# Fitting a helical minibinder to a Cupriavidus DUF1484 protein

The target is a DUF1484 domain-containing protein from Cupriavidus.

Target sequence: MRPTDRAGPKPIASAGSPADPPFVFSTQSDLIAEVLSLSRPAEPGDQPRVAELTAQIDALSRSLGERMANGCAELQSVSAGLDSVLQLAELQSEKAEEAYGLYCLLKLLKLQLDDAVEDMHRLL

The starting binder has 63 residues arranged in two helices: NKETIEYVAKLIAFLSNAIASLEALSEIAKKAGLDEISSPIKSLANAFKRSRKSLKEILADLS

The site lies along the target's helices. It is largely hydrophobic, lined by Met68, Leu75, Val78, Leu82, Val85, Leu106, Leu109 and Met120, with polar residues such as Arg67, Gln92 and Glu98 also present.

All structures and outcomes here come from a structural model, so they are plausible predictions that no experiment has checked. Each mutant is made from the best binder so far, called the parent, and compared with it. Mutations are always in the binder.

## Mutant 1

Would you expect Phe14 to Tyr with Ser51 to Lys to help the binder engage the target?

No, the pair should hinder engagement severely. In the parent, Phe14 rests against target Leu109, Gln112 and Leu113, while Ser51 grazes target Glu74, Leu75 and Val78. The mutant cannot be placed reliably on the target. A hydroxyl or a long, charged side chain may be unwelcome among these leucines, but either mutation could be responsible.

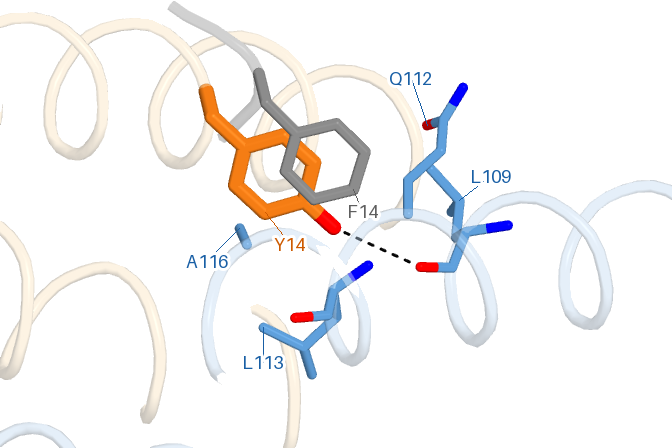
Phe14 to Tyr, with the old side chain in gray, the new one in orange, and target Leu109, Gln112, Leu113 and Ala116 in blue. The close-ups each come from a single predicted structure, whose polar contacts are dashed; the text follows the consensus of the predictions, so the two can differ.

## Mutant 2

Is there any binding benefit from Glu36 to Gly with Leu44 to Thr?

None; the pair is a predicted liability. Glycine gives up the hydrogen bond from Glu36 to target Gln92. Leu44 sits against target Gly81 and Leu82, whereas the shorter, more polar threonine only skims that surface. Both losses could contribute.

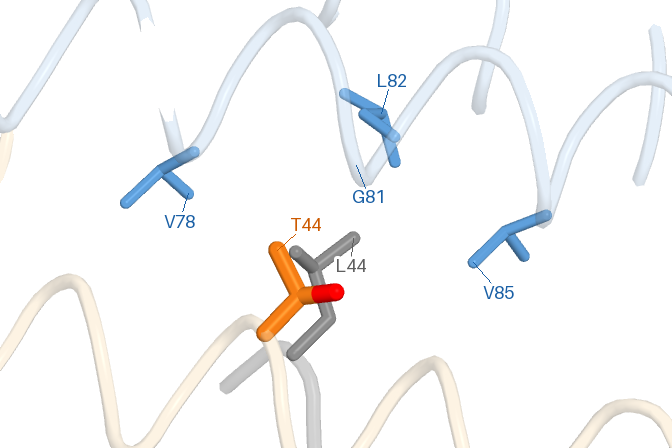
Leu44 to Thr beside target Val78, Gly81, Leu82 and Val85.

## Mutant 3

Does the binder gain or lose affinity with Leu22 to Phe and Leu44 to Lys?

It is predicted to lose a great deal, and no dependable bound structure emerges. The parent's Leu22 meets target Leu109, and its Leu44 meets target Gly81 and Leu82. Lysine would put a charge against a nonpolar patch, and phenylalanine may be too bulky, though their effects cannot be separated.

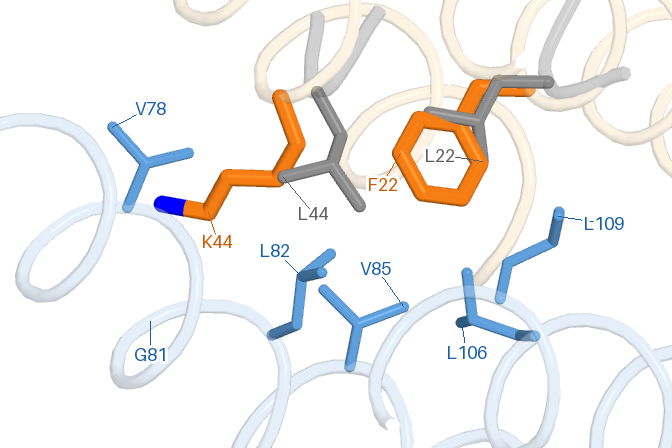
Leu44 to Lys and Leu22 to Phe among target Val78, Leu82, Val85, Leu106 and Leu109.

## Mutant 4

Would you expect Asn1 to Asp to help engagement?

No, it should hinder it. Asn1, at the binder's amino terminus, lies against target Phe25, and aspartate keeps only a glancing contact. The two side chains are nearly the same size, so the likely difficulty is a negative charge beside an aromatic ring.

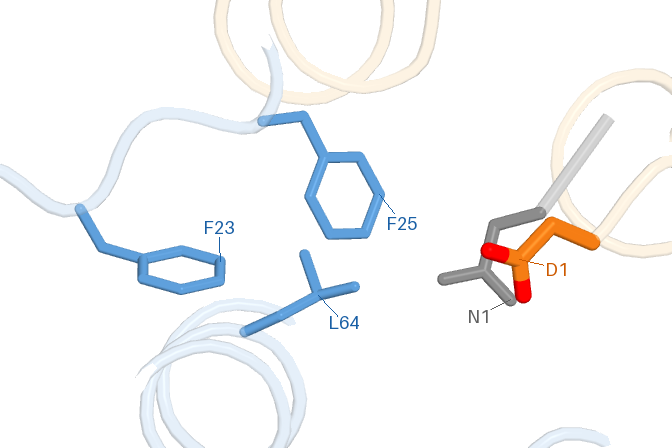
Asn1 to Asp near target Phe23, Phe25 and Leu64.

## Mutant 5

Does Leu25 to Thr bring any binding benefit?

No, it is a computed liability. From the first helix, Leu25 reaches target Leu102, Leu105 and Leu106, while threonine retains only Leu102. This leucine cluster seems to need a longer, fully nonpolar partner.

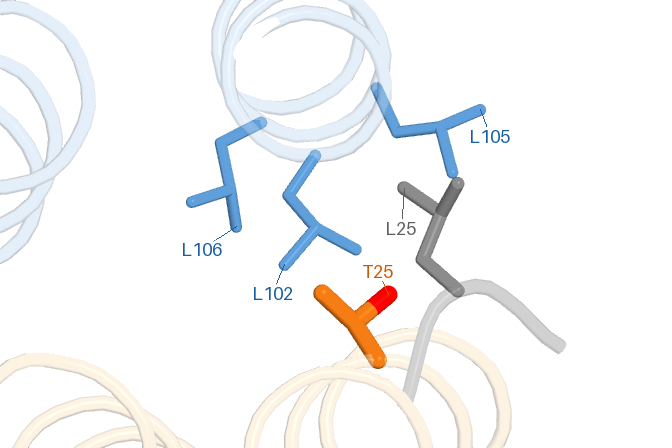
Leu25 to Thr facing target Leu102, Leu105 and Leu106.

## Mutant 6

Is affinity gained or lost with Asn1 to Trp and Leu44 to Ser?

Predicted affinity falls sharply. Position 1 trades target Phe25 for Leu64, and Ser44 hardly reaches the patch around target Leu82. Binder Phe14 also slips off target Leu109. Every mutant with a polar residue at 44 has fared worse, which suggests a need for hydrophobic bulk, although each carries a second mutation.

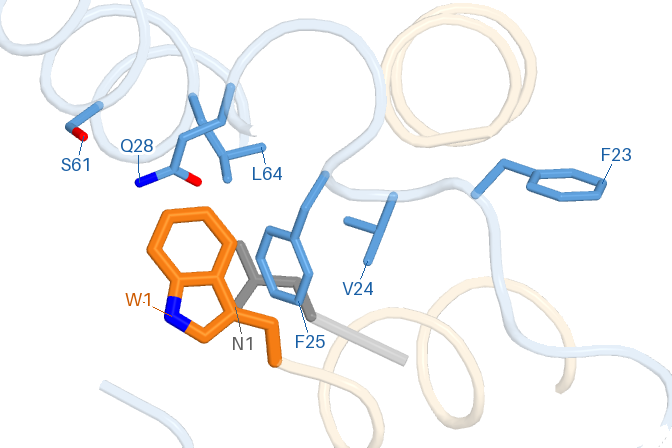
Asn1 to Trp with target residues including Phe23, Phe25 and Leu64.

## Mutant 7

Should Ile41 to Ala with Ser54 to Gly help the binder engage?

No, the pair should be a major hindrance. Alanine loses the contact between Ile41 and target Leu106, and glycine loses the hydrogen bond from Ser54 to target Glu74. Binder Leu22 also parts from target Leu109. A cavity at 41 and a looser second helix are both plausible causes.

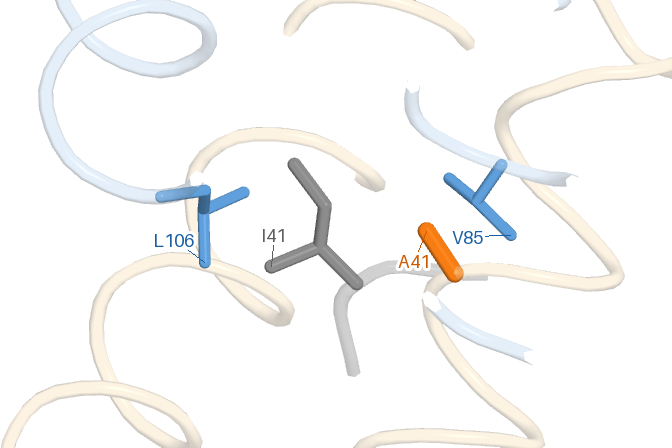
Ile41 to Ala beside target Val85 and Leu106.

## Mutant 8

Is there any binding benefit from Ala32 to Val?

No benefit is predicted, and no harm. Both side chains lean on target Glu98, and valine's extra carbons find no new partner. The parent keeps its alanine.

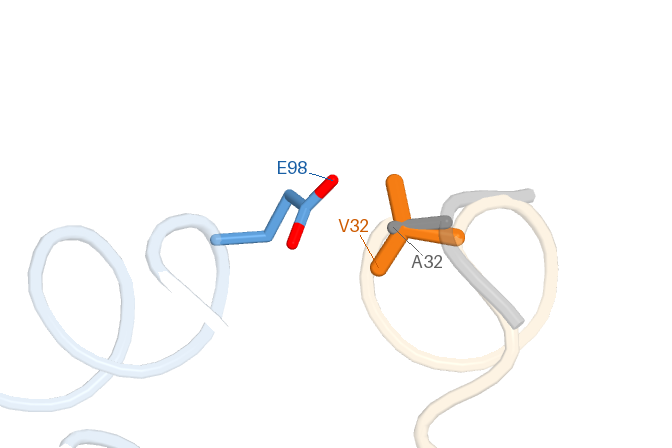
Ala32 to Val next to target Glu98.

## Mutant 9

Does Leu11 to Gln gain or lose affinity relative to the parent?

It loses heavily in modelled affinity. Leu11 only brushes target Leu75, Ala116 and Met120, and glutamine brushes Ala116 alone. Such light contacts do not explain so large a drop. One possibility is that the polar amide is stranded in hydrophobic surroundings without a hydrogen-bond partner.

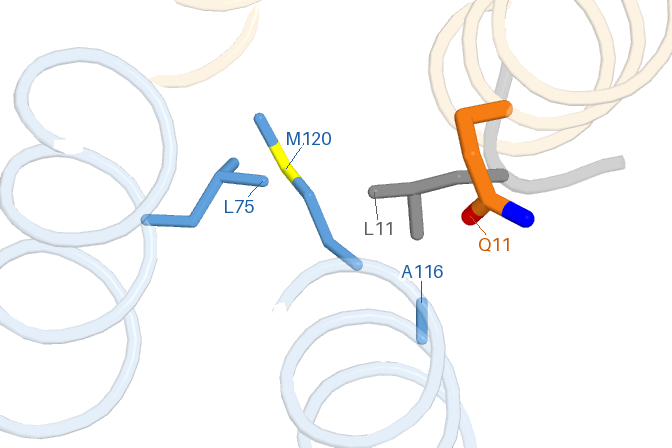
Leu11 to Gln near target Leu75, Ala116 and Met120.

## Mutant 10

Would you expect Glu36 to Arg with Glu57 to Trp to improve engagement?

No, engagement should suffer greatly. Arg36 fails to keep the hydrogen bond to target Gln92, while Trp57, like the glutamate before it, scarcely reaches target Arg67. The lost bond may matter, as may the more positive net charge or a large ring left with little to cover.

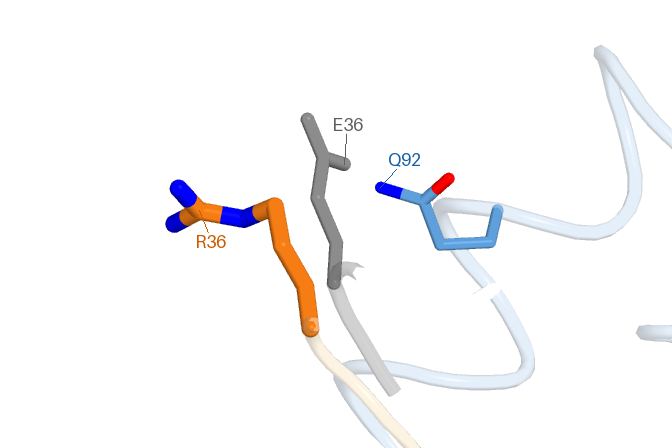
Glu36 to Arg beside target Gln92.

## Mutant 11

Does binding benefit from Ala47 to Thr with Glu57 to Asp?

No, the pair is predicted to be a serious liability. Thr47 presses on target Val78, which alanine only grazes, and position 57 stays marginal to target Arg67. Meanwhile binder Leu15 loses its hold on target Leu75. The branched threonine may disturb the fit, and both new residues favor helices less than those they replace.

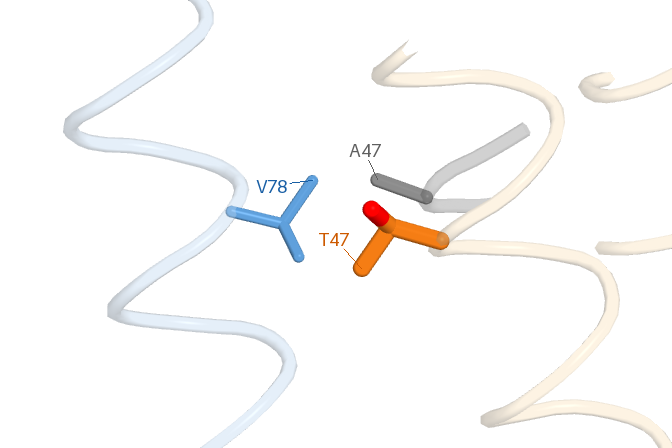
Ala47 to Thr opposite target Val78.

## Mutant 12

Does the binder gain or lose affinity with Tyr7 to Gly?

It gains predicted affinity, and this mutant becomes the parent. Tyr7 hydrogen-bonds to the backbone of target Ala116 and lies across Asp119, Met120 and Leu123. Glycine surrenders nearly all of that. However, binder Leu11 now settles against target Ala116 and Met120, and binder Val8 switches from target Met68 to Met120. The tyrosine, for all its contacts, may have been propping its neighbors away from the surface.

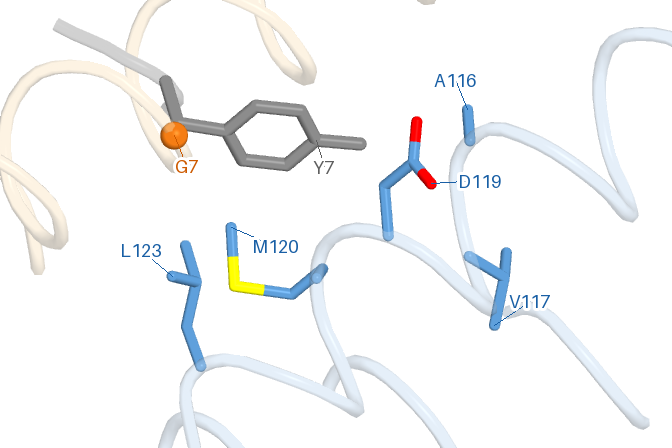
Tyr7 to Gly beside target Ala116, Asp119, Met120 and Leu123.

## Mutant 13

Would Glu36 to Leu with Ile37 to Tyr help this parent engage the target?

No, the pair should hinder it badly, and the mutant has no trustworthy placement. In the parent, Glu36 hydrogen-bonds to target Gln92, and Ile37 nestles against target Leu88, Ala89 and Gln92. A leucine side chain cannot make that bond, and tyrosine may overfill the space. All the replacements of Glu36 accompany a decline, but none is tested alone.

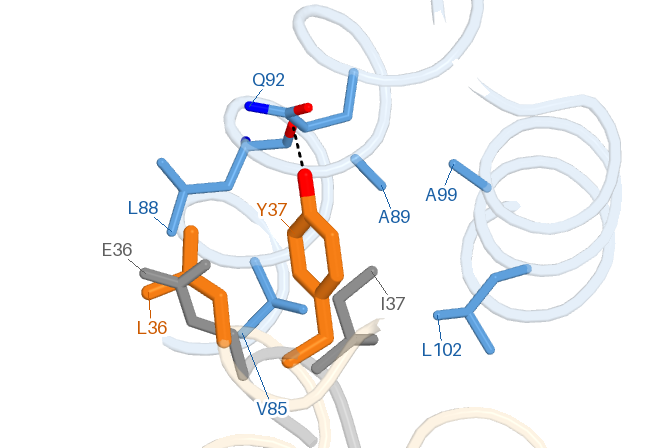
Ile37 to Tyr and Glu36 to Leu with target residues including Leu88, Ala89 and Gln92.

## Mutant 14

Is there any binding benefit from Pro40 to Gly with Leu55 to Trp?

Yes, there is a predicted benefit, and both mutations pass into the new parent. Leu55 only skims target Leu75, whereas tryptophan spreads over target Met68, Gly71, Cys72 and Met120. Target Gly71, having no side chain, probably leaves room for the broad ring.

Position 40 makes little contact either way, but removing proline may relax the second helix. Neither mutation can take sole credit. The gain comes even though binder Leu15 and Ser51 loosen from target Leu75, and binder Leu11 from target Ala116.

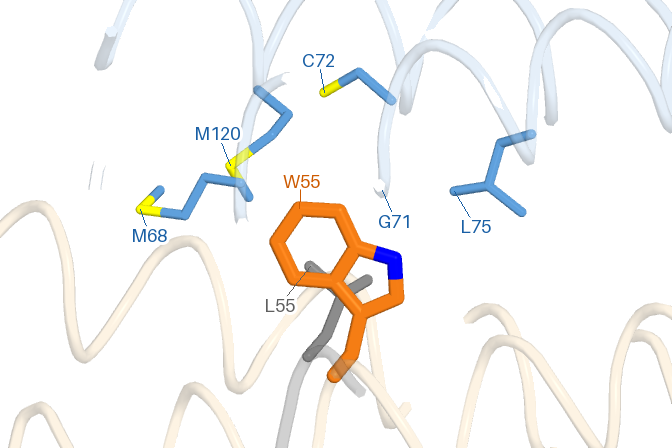
Leu55 to Trp among target Met68, Gly71, Cys72, Leu75 and Met120.

## Mutant 15

Does affinity rise or fall with Leu11 to Phe and Glu57 to Leu?

Neither; computed affinity is conserved, and the parent stays. Phe11 keeps leucine's contacts with target Leu75 and Met120 and adds Ala116 and Val117, while position 57 still hardly meets target Arg67. Target Leu75 regains binder Leu15 and Ser51 but loses binder Phe48, so the packing may be redistributed more than improved.

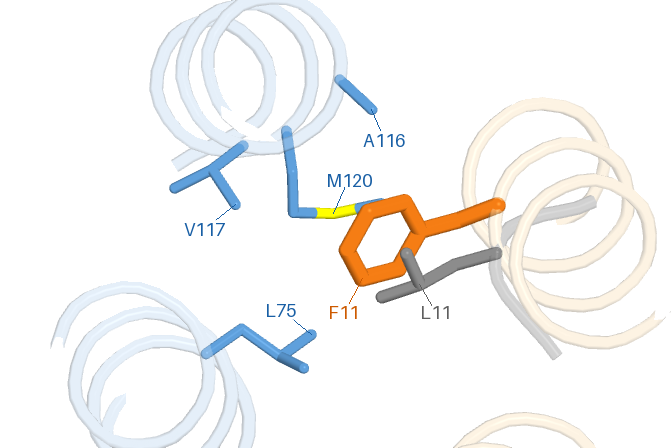
Leu11 to Phe facing target Leu75, Ala116, Val117 and Met120.

## Mutant 16

Would you expect Asp61 to Ile to help engagement?

No, modelled engagement seems unaffected, and the mutation is not kept. Asp61 forms a salt bridge with target Arg67, whereas isoleucine lies against target Leu64 and Arg67. The new nonpolar contact may roughly repay the lost charge pairing.

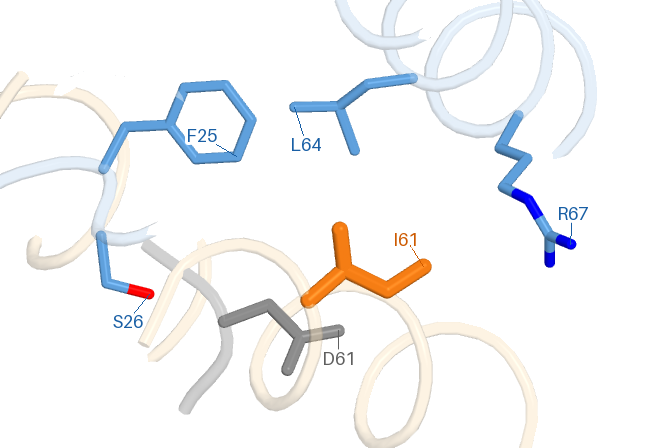
Asp61 to Ile near target Phe25, Ser26, Leu64 and Arg67.

## Mutant 17

Does Glu57 to His with Leu62 to Phe offer any binding benefit?

The prediction is no benefit and no harm, so the parent is unchanged. Histidine, like glutamate, only grazes target Arg67. Phe62 rests on target Met68, replacing leucine's faint contact with target Leu64, but binder Phe48 comes away from target Leu75. These changes may offset each other.

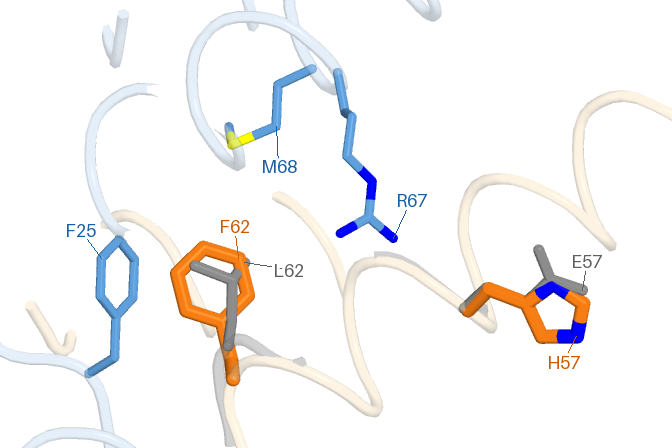
Leu62 to Phe and Glu57 to His near target Phe25, Arg67 and Met68, with the parent laid onto the mutant's pose.

## Mutant 18

Does the binder gain or lose affinity with Ile41 to Leu and Phe48 to Leu?

Neither; affinity is expected to hold, and the parent is retained. Leu41 keeps target Leu106 and adds Val85. Leu48 keeps target Val78 but lacks phenylalanine's reach to Leu75 and Leu113. Other contacts shift in both directions. Both positions remain sizeable and hydrophobic, which probably explains the tolerance.

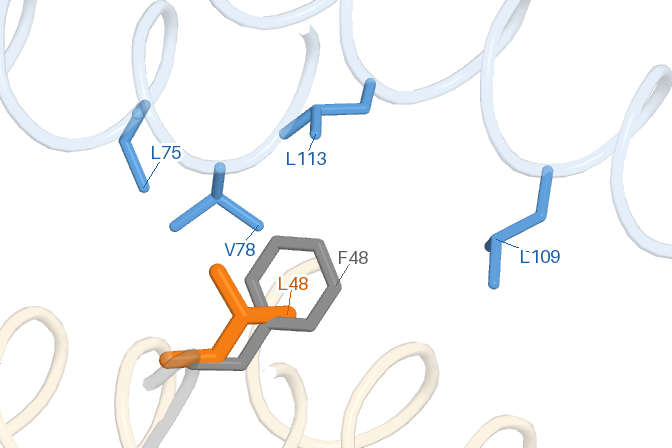
Phe48 to Leu among target Leu75, Val78, Leu109 and Leu113.

## Mutant 19

Would you expect Leu15 to Pro to help the binder engage?

No, it should hinder engagement. Leu15 touches target Leu75 only lightly, and proline makes no lasting contact. Along the same helix, Phe14 loses target Ala116 and Leu25 loses target Leu106, although Lys10 gains a salt bridge with target Asp119. Proline cannot donate a backbone hydrogen bond, so these scattered shifts may reflect a distorted first helix.

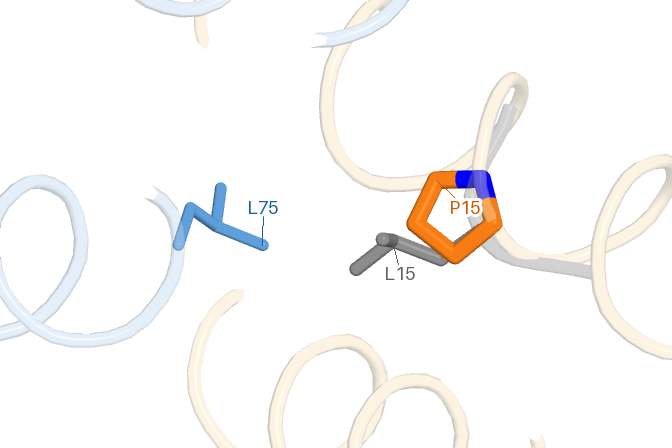
Leu15 to Pro near target Leu75.

## The resulting design

The best design overall is mutant 14, which carries Tyr7 to Gly, Pro40 to Gly and Leu55 to Trp. It is predicted to bind far better than the starting binder, and its interface is modelled with confidence.

Final sequence: NKETIEGVAKLIAFLSNAIASLEALSEIAKKAGLDEISSGIKSLANAFKRSRKSWKEILADLS

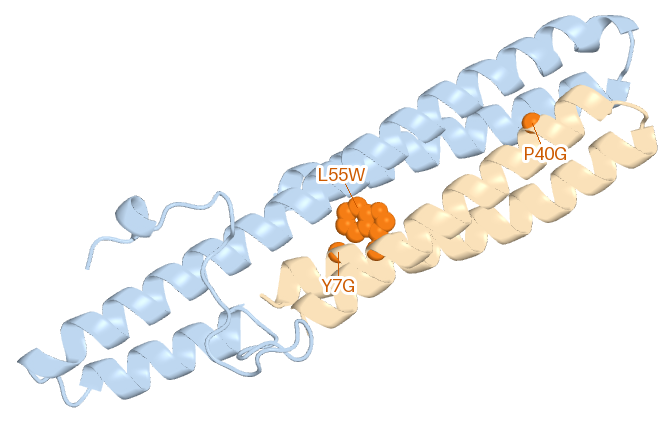
The whole final complex, with the target in pale blue, the binder in pale orange, and side chains that differ from the start as orange spheres.

## What does this target want from a binder?

The predictions favor a continuous hydrophobic face across both helices. On the first, Leu11 meets target Leu75 and Met120, Phe14 and Leu22 share target Leu109, and Leu25 covers target Leu102, Leu105 and Leu106. Single mutations give the clearest support for large nonpolar side chains at 11 and 25. At position 7, glycine is favored over tyrosine, apparently because it lets the neighbors close in.

On the second helix, Ile37, Ile41, Leu44, Phe48, Trp55 and Ile58 carry the packing. A broad aromatic at 55, over target Gly71, is favored together with glycine in place of proline at 40. Hydrophobic exchanges at 11, 41, 48 and 62 are tolerated in the combinations tried. Position 32 accepts alanine or valine, and 61 accepts either a salt bridge or nonpolar contact with target Arg67.

The predictions disfavor polar replacements at 11 and 25, aspartate at 1 and proline at 15. Paired mutations also argue, less firmly, against polar residues at 44, shrinking 41 to alanine, putting tyrosine at 14 or 37, and replacing Glu36.